How can an antibody cover exposed leucine and phenylalanine side chains when charged groups lie right beside them? Burying the greasy surface is generally favorable, but stripping water from the charges is costly unless they find new partners. The helices and strands of this site pose that problem on a type II toxin-antitoxin system RelE/ParE family toxin from Sphingomonadales.

The target sequence, possibly one domain of the protein: MLGLRWEADALLQFELLIQFVRDRDERAAEALARRIGDGAERIRHFPESGRPGRVDGTRELIVHPNYLVVYQIVPESIDIIRLLHSRQRYP

The starting antibody Fv: VH: DVQLVESGGGLVQPGGSRKLSCSASGFTSGFNSAHWVRQAPEKGLEWVAYISRYLPVPYYADTVKGRFTISRDDPKNTLFLQMTSLRSEDTAMYYCVRVVVLKNGALLPFWGQGTTLTVSS VL: DIVMTQATSSVPVTPGESVSISCRSSKSLLQSNGINQLYWFLQRPGQSPQLLIYRASNRASGVPDRFSGSGSGTAFTLTISRLEAEDVGVYYCMQYYIFPYTFGAGTKLELK

Structure prediction before any mutation:
Amino acid sequence: MLGLRWEADALLQFELLIQFVRDRDERAAEALARRIGDGAERIRHFPESGRPGRVDGTRELIVHPNYLVVYQIVPESIDIIRLLHSRQRYP
Amino acid sequence: DVQLVESGGGLVQPGGSRKLSCSASGFTSGFNSAHWVRQAPEKGLEWVAYISRYLPVPYYADTVKGRFTISRDDPKNTLFLQMTSLRSEDTAMYYCVRVVVLKNGALLPFWGQGTTLTVSS
Amino acid sequence: DIVMTQATSSVPVTPGESVSISCRSSKSLLQSNGINQLYWFLQRPGQSPQLLIYRASNRASGVPDRFSGSGSGTAFTLTISRLEAEDVGVYYCMQYYIFPYTFGAGTKLELK
Repeated sequence: MLGLRWEADALLQFELLIQFVRDRDERAAEALARRIGDGAERIRHFPESGRPGRVDGTRELIVHPNYLVVYQIVPESIDIIRLLHSRQRYP
Repeated sequence: DVQLVESGGGLVQPGGSRKLSCSASGFTSGFNSAHWVRQAPEKGLEWVAYISRYLPVPYYADTVKGRFTISRDDPKNTLFLQMTSLRSEDTAMYYCVRVVVLKNGALLPFWGQGTTLTVSS
Repeated sequence: DIVMTQATSSVPVTPGESVSISCRSSKSLLQSNGINQLYWFLQRPGQSPQLLIYRASNRASGVPDRFSGSGSGTAFTLTISRLEAEDVGVYYCMQYYIFPYTFGAGTKLELK
């Protein structure tokens, strides 16, 4: 079972999102953080559960109705490279 | 002013346990992550443990996995490092590091003064 | 894990000169948003590390303009122009790209 790691930008975006929600509703922020964090942890157990990403070599997993993570499976780890709002365009 | 003060070091026998503490002042509730970094005598810096404000699990260096536990008490603005099964190679100055995120996305680490742990018979 | 290499362990220096310190990473530190997650710290004798440069080239608040950082991807340089006596100490590069965050072994600047 590969280790799950967050690139700094993805981790930053997650933390900024949760802080934004916390400024309005602490319980909602905790619930959102748990849902996104637990969703991302499922990638460790089921690395191929995400659909192929829009960028070659990446995969996407919807972790919340409004949010998805973009990740890569590399030889020694699974790296989460982005956290996006589901309406957000990328690349 | 931002201030981080570590405590709890000292002399411990191999196989023993110790809990380090880091008290913070001058931070708002908005910092995003906290870390422990150590520096063995006459050696470089080694990242030991990392806890995000919101990720479900903390991360550890391979050298300490299974033996060390990072935790935090947000109401008291305090970071901890619980250490067990201590070895002589754990002898080091232990620094508390707190990271603040600026609006431009820059990550600014603030370092404490350090506390010395010595693991020796 | 990303290995950070500072090939030079010690450099004797004279105040007023310019010096460059190299750092290489085993993997690119360039994120998809174009930012290099490479940090430089100075540890003066008896002190905790002090941040000098973040994101490869940005000076931290209060850091004199004689310090500059450059480089991208896997190769980075810290340059100190018009070195002052207070600049002695050990310089570390650190990657903040992905955990575990790792440091170079350090480059010590010493007065001749």

All structures and binding effects here come from a computer model's assessment of the interface, not from measurement. Antibody residues carry HC for the heavy chain or LC for the light chain and are numbered sequentially along each; residues without a chain label belong to the target.

In the starting design, HC Tyr54 lies against Phe14, Glu15, Ile18 and Ala33 and hydrogen-bonds to Gln19 and Arg22. HC Leu55 touches Trp6, Leu11 and Phe14, while HC Ser29 has no lasting contact. What follows from mutating HC serine 29 to threonine, HC tyrosine 54 to arginine and HC leucine 55 to isoleucine?

Predicted binding is far weaker, and the start remains the working design. The model cannot place this variant reliably. Arginine plausibly suits a greasy patch beside Arg22 poorly, though the step does not isolate it.

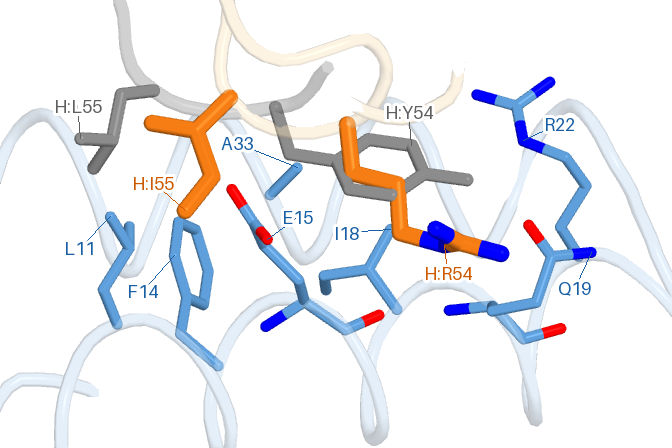
HC tyrosine 54 to arginine and HC leucine 55 to isoleucine near Leu11, Phe14 and Arg22, with old side chains gray, new ones orange and target residues blue. The close-ups each come from a single predicted structure, whose polar contacts are dashed; a bond that most other predictions lack is treated as absent in the text.

What if HC leucine 55 to isoleucine, at that same hydrophobic patch, comes only with HC serine 29 to valine?

Predicted binding is about the same, and neither mutation is kept. HC Val29 finds no partner. HC Ile55 retains Leu11 and Phe14 but loses Trp6, and its neighbors lose contact with Phe14 and Gly37, so the patch seems to tolerate some loosening.

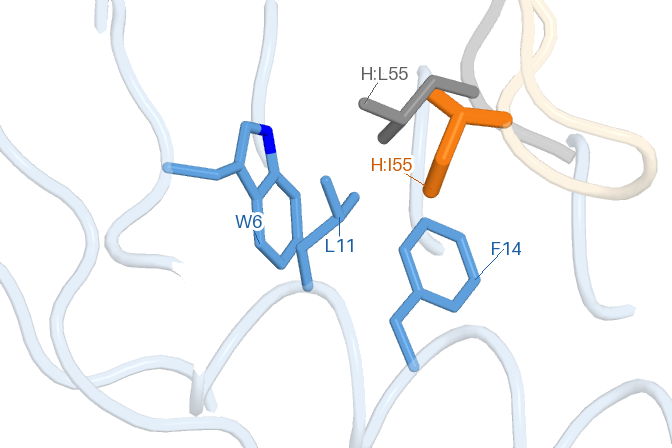
HC leucine 55 to isoleucine beside Trp6, Leu11 and Phe14.

HC Tyr54 has its hydrogen bonds to Gln19 and Arg22, whereas HC Leu107 only grazes Leu12. How do HC tyrosine 54 to phenylalanine and HC leucine 107 to tyrosine fare together?

The pair scores above the start and becomes the working design. HC Phe54 gives up the hydrogen bonds but rests against Phe14, Glu15, Ile18 and Arg22. HC Tyr107 packs against Leu12 and Glu15, hydrogen-bonding to Glu15 and the Leu12 backbone. These additions may outweigh the losses, although either mutation could contribute.

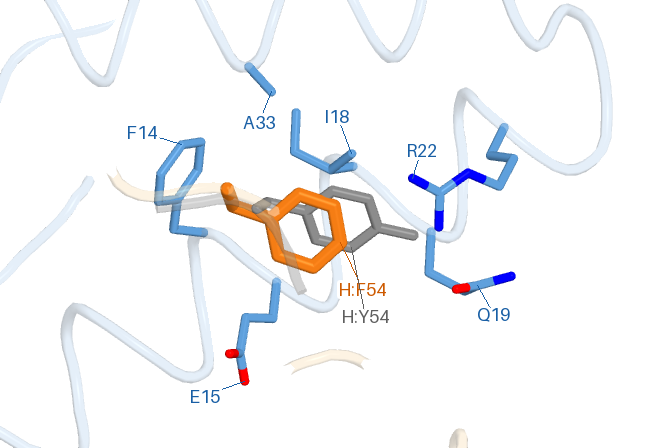
HC tyrosine 54 to phenylalanine among Phe14, Glu15, Ile18 and Arg22.

LC Asn33 hardly reaches Asp9, and LC Phe99 bonds to Arg5 through its backbone. What is the effect of LC asparagine 33 to serine with LC phenylalanine 99 to leucine?

The predicted effect is neutral, so the working design stands. LC Ser33 hydrogen-bonds to Asp9 and LC Leu99 preserves the backbone bond, but HC Pro56 loses contact with Glu41, perhaps offsetting the gain.

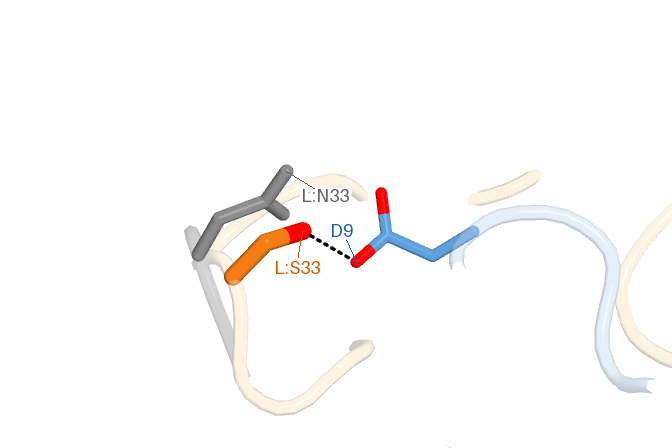
LC asparagine 33 to serine beside Asp9.

HC Val101 only brushes Leu12, Glu15 and Leu16, as LC Gln37 does Ala8. What comes of HC valine 101 to isoleucine and LC glutamine 37 to tyrosine?

This step is predicted to stabilize the complex, and both mutations carry forward. HC Ile101 now sits against Glu15 and LC Tyr37 against Ala8. Elsewhere, HC Tyr50 bonds to Glu15 and HC Tyr59 meets Leu4. The larger side chains probably fill gaps, with their separate shares unknown.

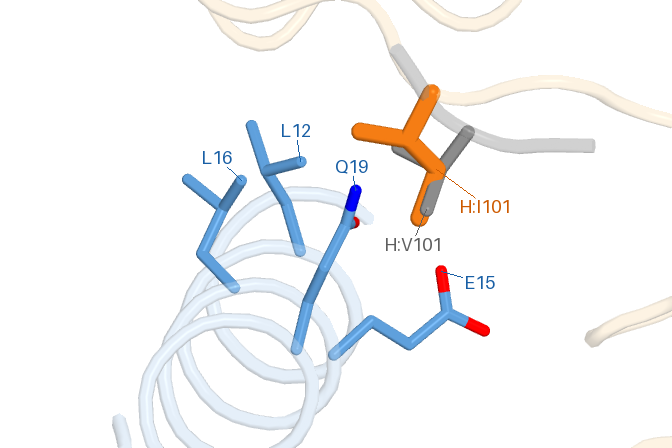
HC valine 101 to isoleucine near Leu12, Glu15 and Leu16.

LC Gln31 now touches Asp9 and bonds to its backbone, LC Asn33 also bonds to Asp9, and LC Phe99 contacts Arg5 and Leu11. What happens when LC glutamine 31 to glutamate joins LC asparagine 33 to serine and LC phenylalanine 99 to leucine?

Predicted binding is stronger, and all three enter the working design. LC Glu31 bonds to the backbones of Ala8 and Asp9, LC Ser33 and LC Tyr37 bond to Asp9, and LC Leu99 holds Arg5. HC Ile101 gains Leu12, while HC Tyr50 loses its Glu15 bond. Backbone amides at the start of a helix welcome a carboxylate, which may outweigh repulsion from Glu7 and Asp9. The other two mutations were neutral earlier, pointing to the glutamate, though the background has since changed.

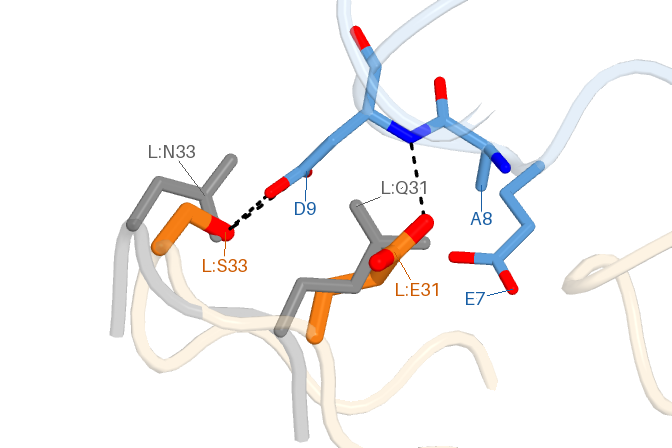
LC glutamine 31 to glutamate and LC asparagine 33 to serine beside Glu7, Ala8 and Asp9.

HC Arg53 sits near the like-charged Arg22, and HC Tyr59 hydrogen-bonds to the Leu4 backbone. How does the design respond to HC arginine 53 to glutamine and HC tyrosine 59 to leucine?

It scores far below the working design. HC Gln53 gains a bond to Arg22, but HC Leu59 scarcely reaches Leu4 and HC Leu55 loses Leu11. Losing the tyrosine's length and hydroxyl is the likelier cause.

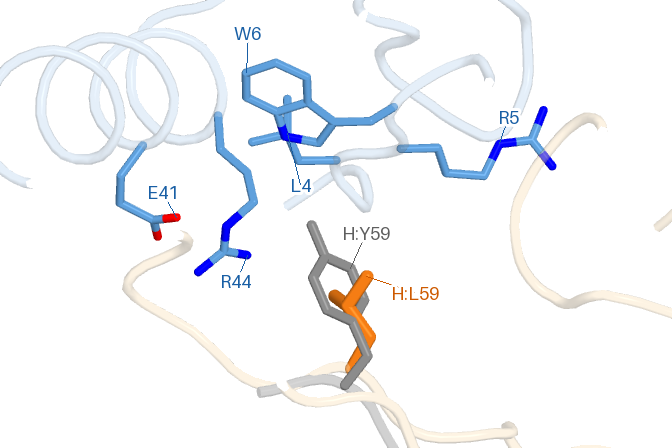
HC tyrosine 59 to leucine near Leu4, Trp6 and Arg44.

At those same positions, facing Arg22 and Leu4, what about HC arginine 53 to lysine and HC tyrosine 59 to lysine?

The predicted effect is strongly negative, and no dependable arrangement emerges. Lysine retains the charge beside Arg22, and both rejected pairs remove HC Tyr59, which adds to the suspicion that this tyrosine matters.

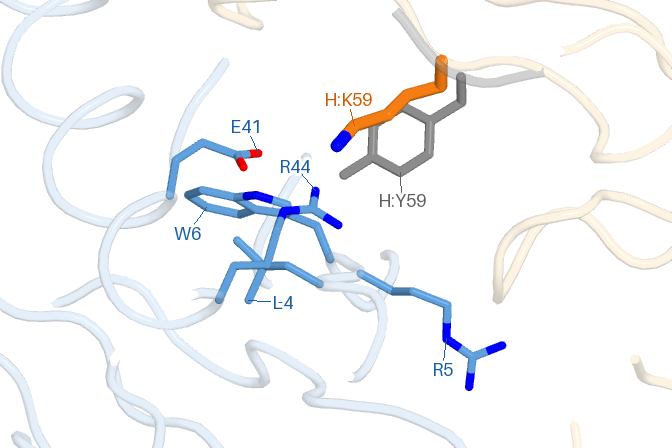
HC tyrosine 59 to lysine near Leu4, Arg5 and Arg44.

HC Asn32 bonds to Gln19, HC Gly105 skims Leu12, and LC Ser33 holds Asp9 through backbone and side chain. Where do HC asparagine 32 to isoleucine, HC glycine 105 to arginine and LC serine 33 to asparagine lead?

They are predicted to impair binding greatly and are dropped. Without a trustworthy structure the cause is uncertain, but a bulky, charged arginine may not fit beside Leu12.

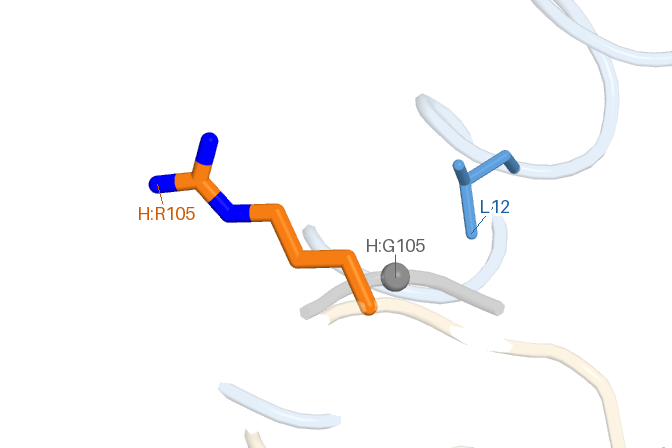
HC glycine 105 to arginine beside Leu12.

With HC Arg53 still near Arg22 and LC Pro100 just reaching Arg5, what do HC arginine 53 to serine and LC proline 100 to leucine do?

The variant scores about level with the working design and is set aside. HC Ser53 bonds to Arg22, LC Leu100 stays marginal, and HC Phe54 gains Leu11. However, HC Tyr107 stops packing against Glu15 and LC Leu99 loses its Arg5 bond, so the changes may cancel.

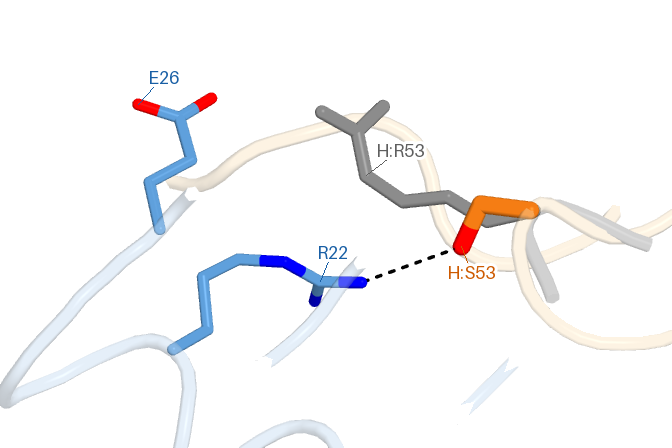
HC arginine 53 to serine near Arg22 and Glu26.

LC Glu31 bonds to the Ala8 and Asp9 backbones amid negative charges, while the LC Leu99 backbone holds Arg5. What results from LC glutamate 31 to methionine and LC leucine 99 to arginine?

Predicted binding is weaker, so neither stays. LC Met31 lies against Glu7 and Asp9 without hydrogen bonds, and LC Arg99 only grazes Arg5 and Trp6. The LC Tyr97 bond to Glu7 and HC Tyr107 packing against Glu15 also go. Relieving repulsion apparently does not repay the lost bonds, and arginine beside Arg5 may add its own cost.

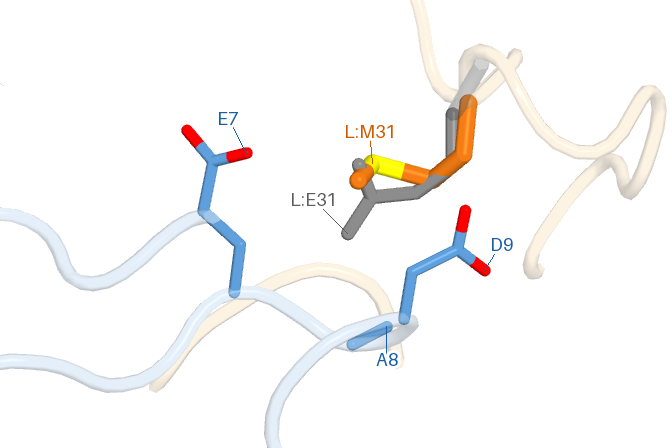
LC glutamate 31 to methionine beside Glu7, Ala8 and Asp9.

HC Pro56 rests on Gly37 and Glu41, and LC Tyr101 lightly touches Leu11. How do HC proline 56 to threonine and LC tyrosine 101 to valine compare?

They are predicted to destabilize the complex severely and are discarded. No reliable placement is available to explain why. The proline may hold its loop in shape, or the tyrosine may support the pairing of the antibody chains.

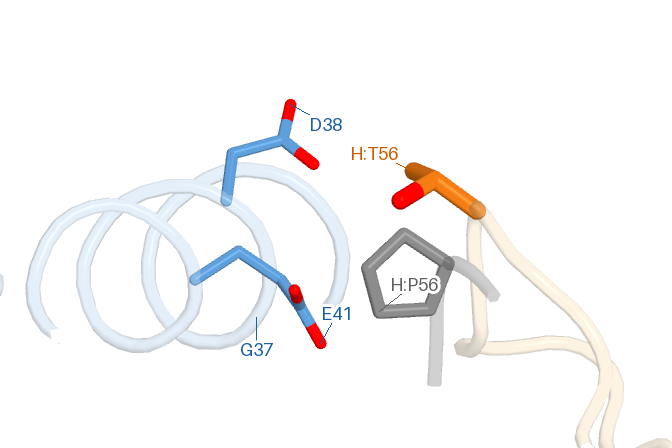
HC proline 56 to threonine near Gly37, Asp38 and Glu41.

HC Asn32 hydrogen-bonds to Gln19, while HC Ser33 has no consistent partner. What is expected from HC asparagine 32 to threonine and HC serine 33 to aspartate?

The predicted effect is positive, and both join the working design. Yet HC Thr32 makes no lasting contact and HC Asp33 lies near the like-charged Glu15. The contacts do not explain this gain.

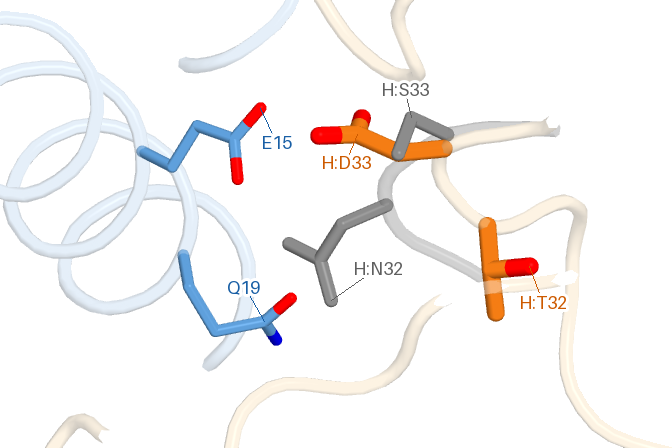
HC asparagine 32 to threonine and HC serine 33 to aspartate near Glu15 and Gln19.

HC Phe31 has no stable target contact, HC Val57 leans on Glu41, and HC Gly105 skims Leu12. What follows from HC phenylalanine 31 to aspartate, HC valine 57 to alanine and HC glycine 105 to serine?

Predicted binding is much weaker, and the working design stands. The antibody settles in a different orientation, with HC Ala57 brushing Leu4, Arg5 and Trp6, HC Ser105 brushing Gln19 and Asp23, and HC Asp31 unengaged. Altered loop shapes could be responsible.

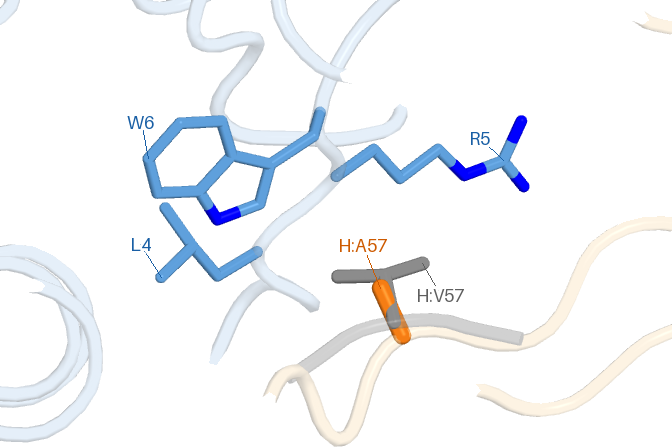
HC valine 57 to alanine near Leu4, Arg5 and Trp6.

What if HC valine 57 to alanine, at the Glu41 contact, is instead paired with LC proline 100 to glycine, at the fringe of Arg5?

This pair scores below the working design and is not kept. HC Ala57 merely grazes Trp6 and Leu11, and LC Gly100 has no lasting contact. HC Ile101 loses Glu15, and LC Leu99 its Arg5 bond. Less bulk and a more flexible loop probably loosen the fit.

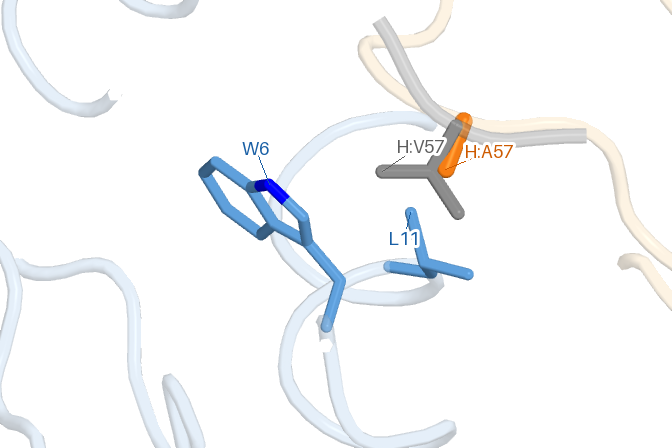
HC valine 57 to alanine near Trp6 and Leu11.

LC Tyr97 packs against Glu7, hydrogen-bonds to it, and shares a backbone bond with Ala8. HC Asp33 lies near Glu15. What comes of HC aspartate 33 to glutamine and LC tyrosine 97 to asparagine?

Predicted binding is essentially unchanged, and neither is adopted. HC Gln33 touches and bonds to Glu15, while LC Asn97 keeps only the backbone bond. New contacts elsewhere with Ala8, Asp9 and Arg22 may help balance the loss at Glu7 and that of HC Leu55 at Leu11.

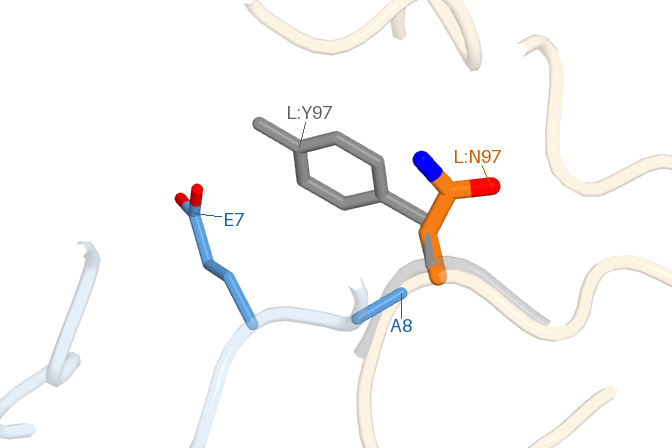
LC tyrosine 97 to asparagine beside Glu7 and Ala8.

The best design overall combines the mutations of the third, fifth, sixth and thirteenth steps. Its interface is confidently modelled, and its predicted binding is far stronger than the start's.

Its sequence: VH: DVQLVESGGGLVQPGGSRKLSCSASGFTSGFTDAHWVRQAPEKGLEWVAYISRFLPVPYYADTVKGRFTISRDDPKNTLFLQMTSLRSEDTAMYYCVRVVILKNGAYLPFWGQGTTLTVSS VL: DIVMTQATSSVPVTPGESVSISCRSSKSLLESSGINYLYWFLQRPGQSPQLLIYRASNRASGVPDRFSGSGSGTAFTLTISRLEAEDVGVYYCMQYYILPYTFGAGTKLELK

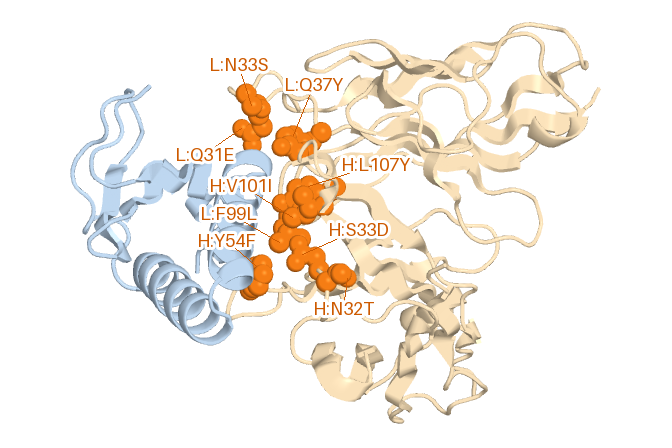
The final complex, with the target pale blue, the antibody pale orange and side chains that differ from the start as orange spheres.

The predictions favor hydrophobic cover for Trp6, Leu11, Phe14 and Ile18, supplied by aromatic HC Phe54 and aliphatic HC Leu55, with HC Pro56 and HC Val57 against Gly37 and Glu41. Around Leu12 and Glu15 they favor the bulk of HC Ile101 and a ring that can hydrogen-bond, HC Tyr107.

Along the polar edge they favor hydrogen bonds to the target's backbone, from HC Tyr59 and LC Glu31, and hydroxyl partners for Asp9, from LC Ser33 and LC Tyr37. LC Ile98 covers the strand from Arg5 to Glu7, flanked by backbone bonds from LC positions 97 and 99.

With the caution that mutations came in groups, the predictions disfavor arginine at HC positions 54 and 105 or LC position 99, replacing HC Pro56 or HC Tyr59, and shrinking HC Val57. Nearby like charges alone are a poor reason to mutate, since no step that removes one is predicted to improve binding.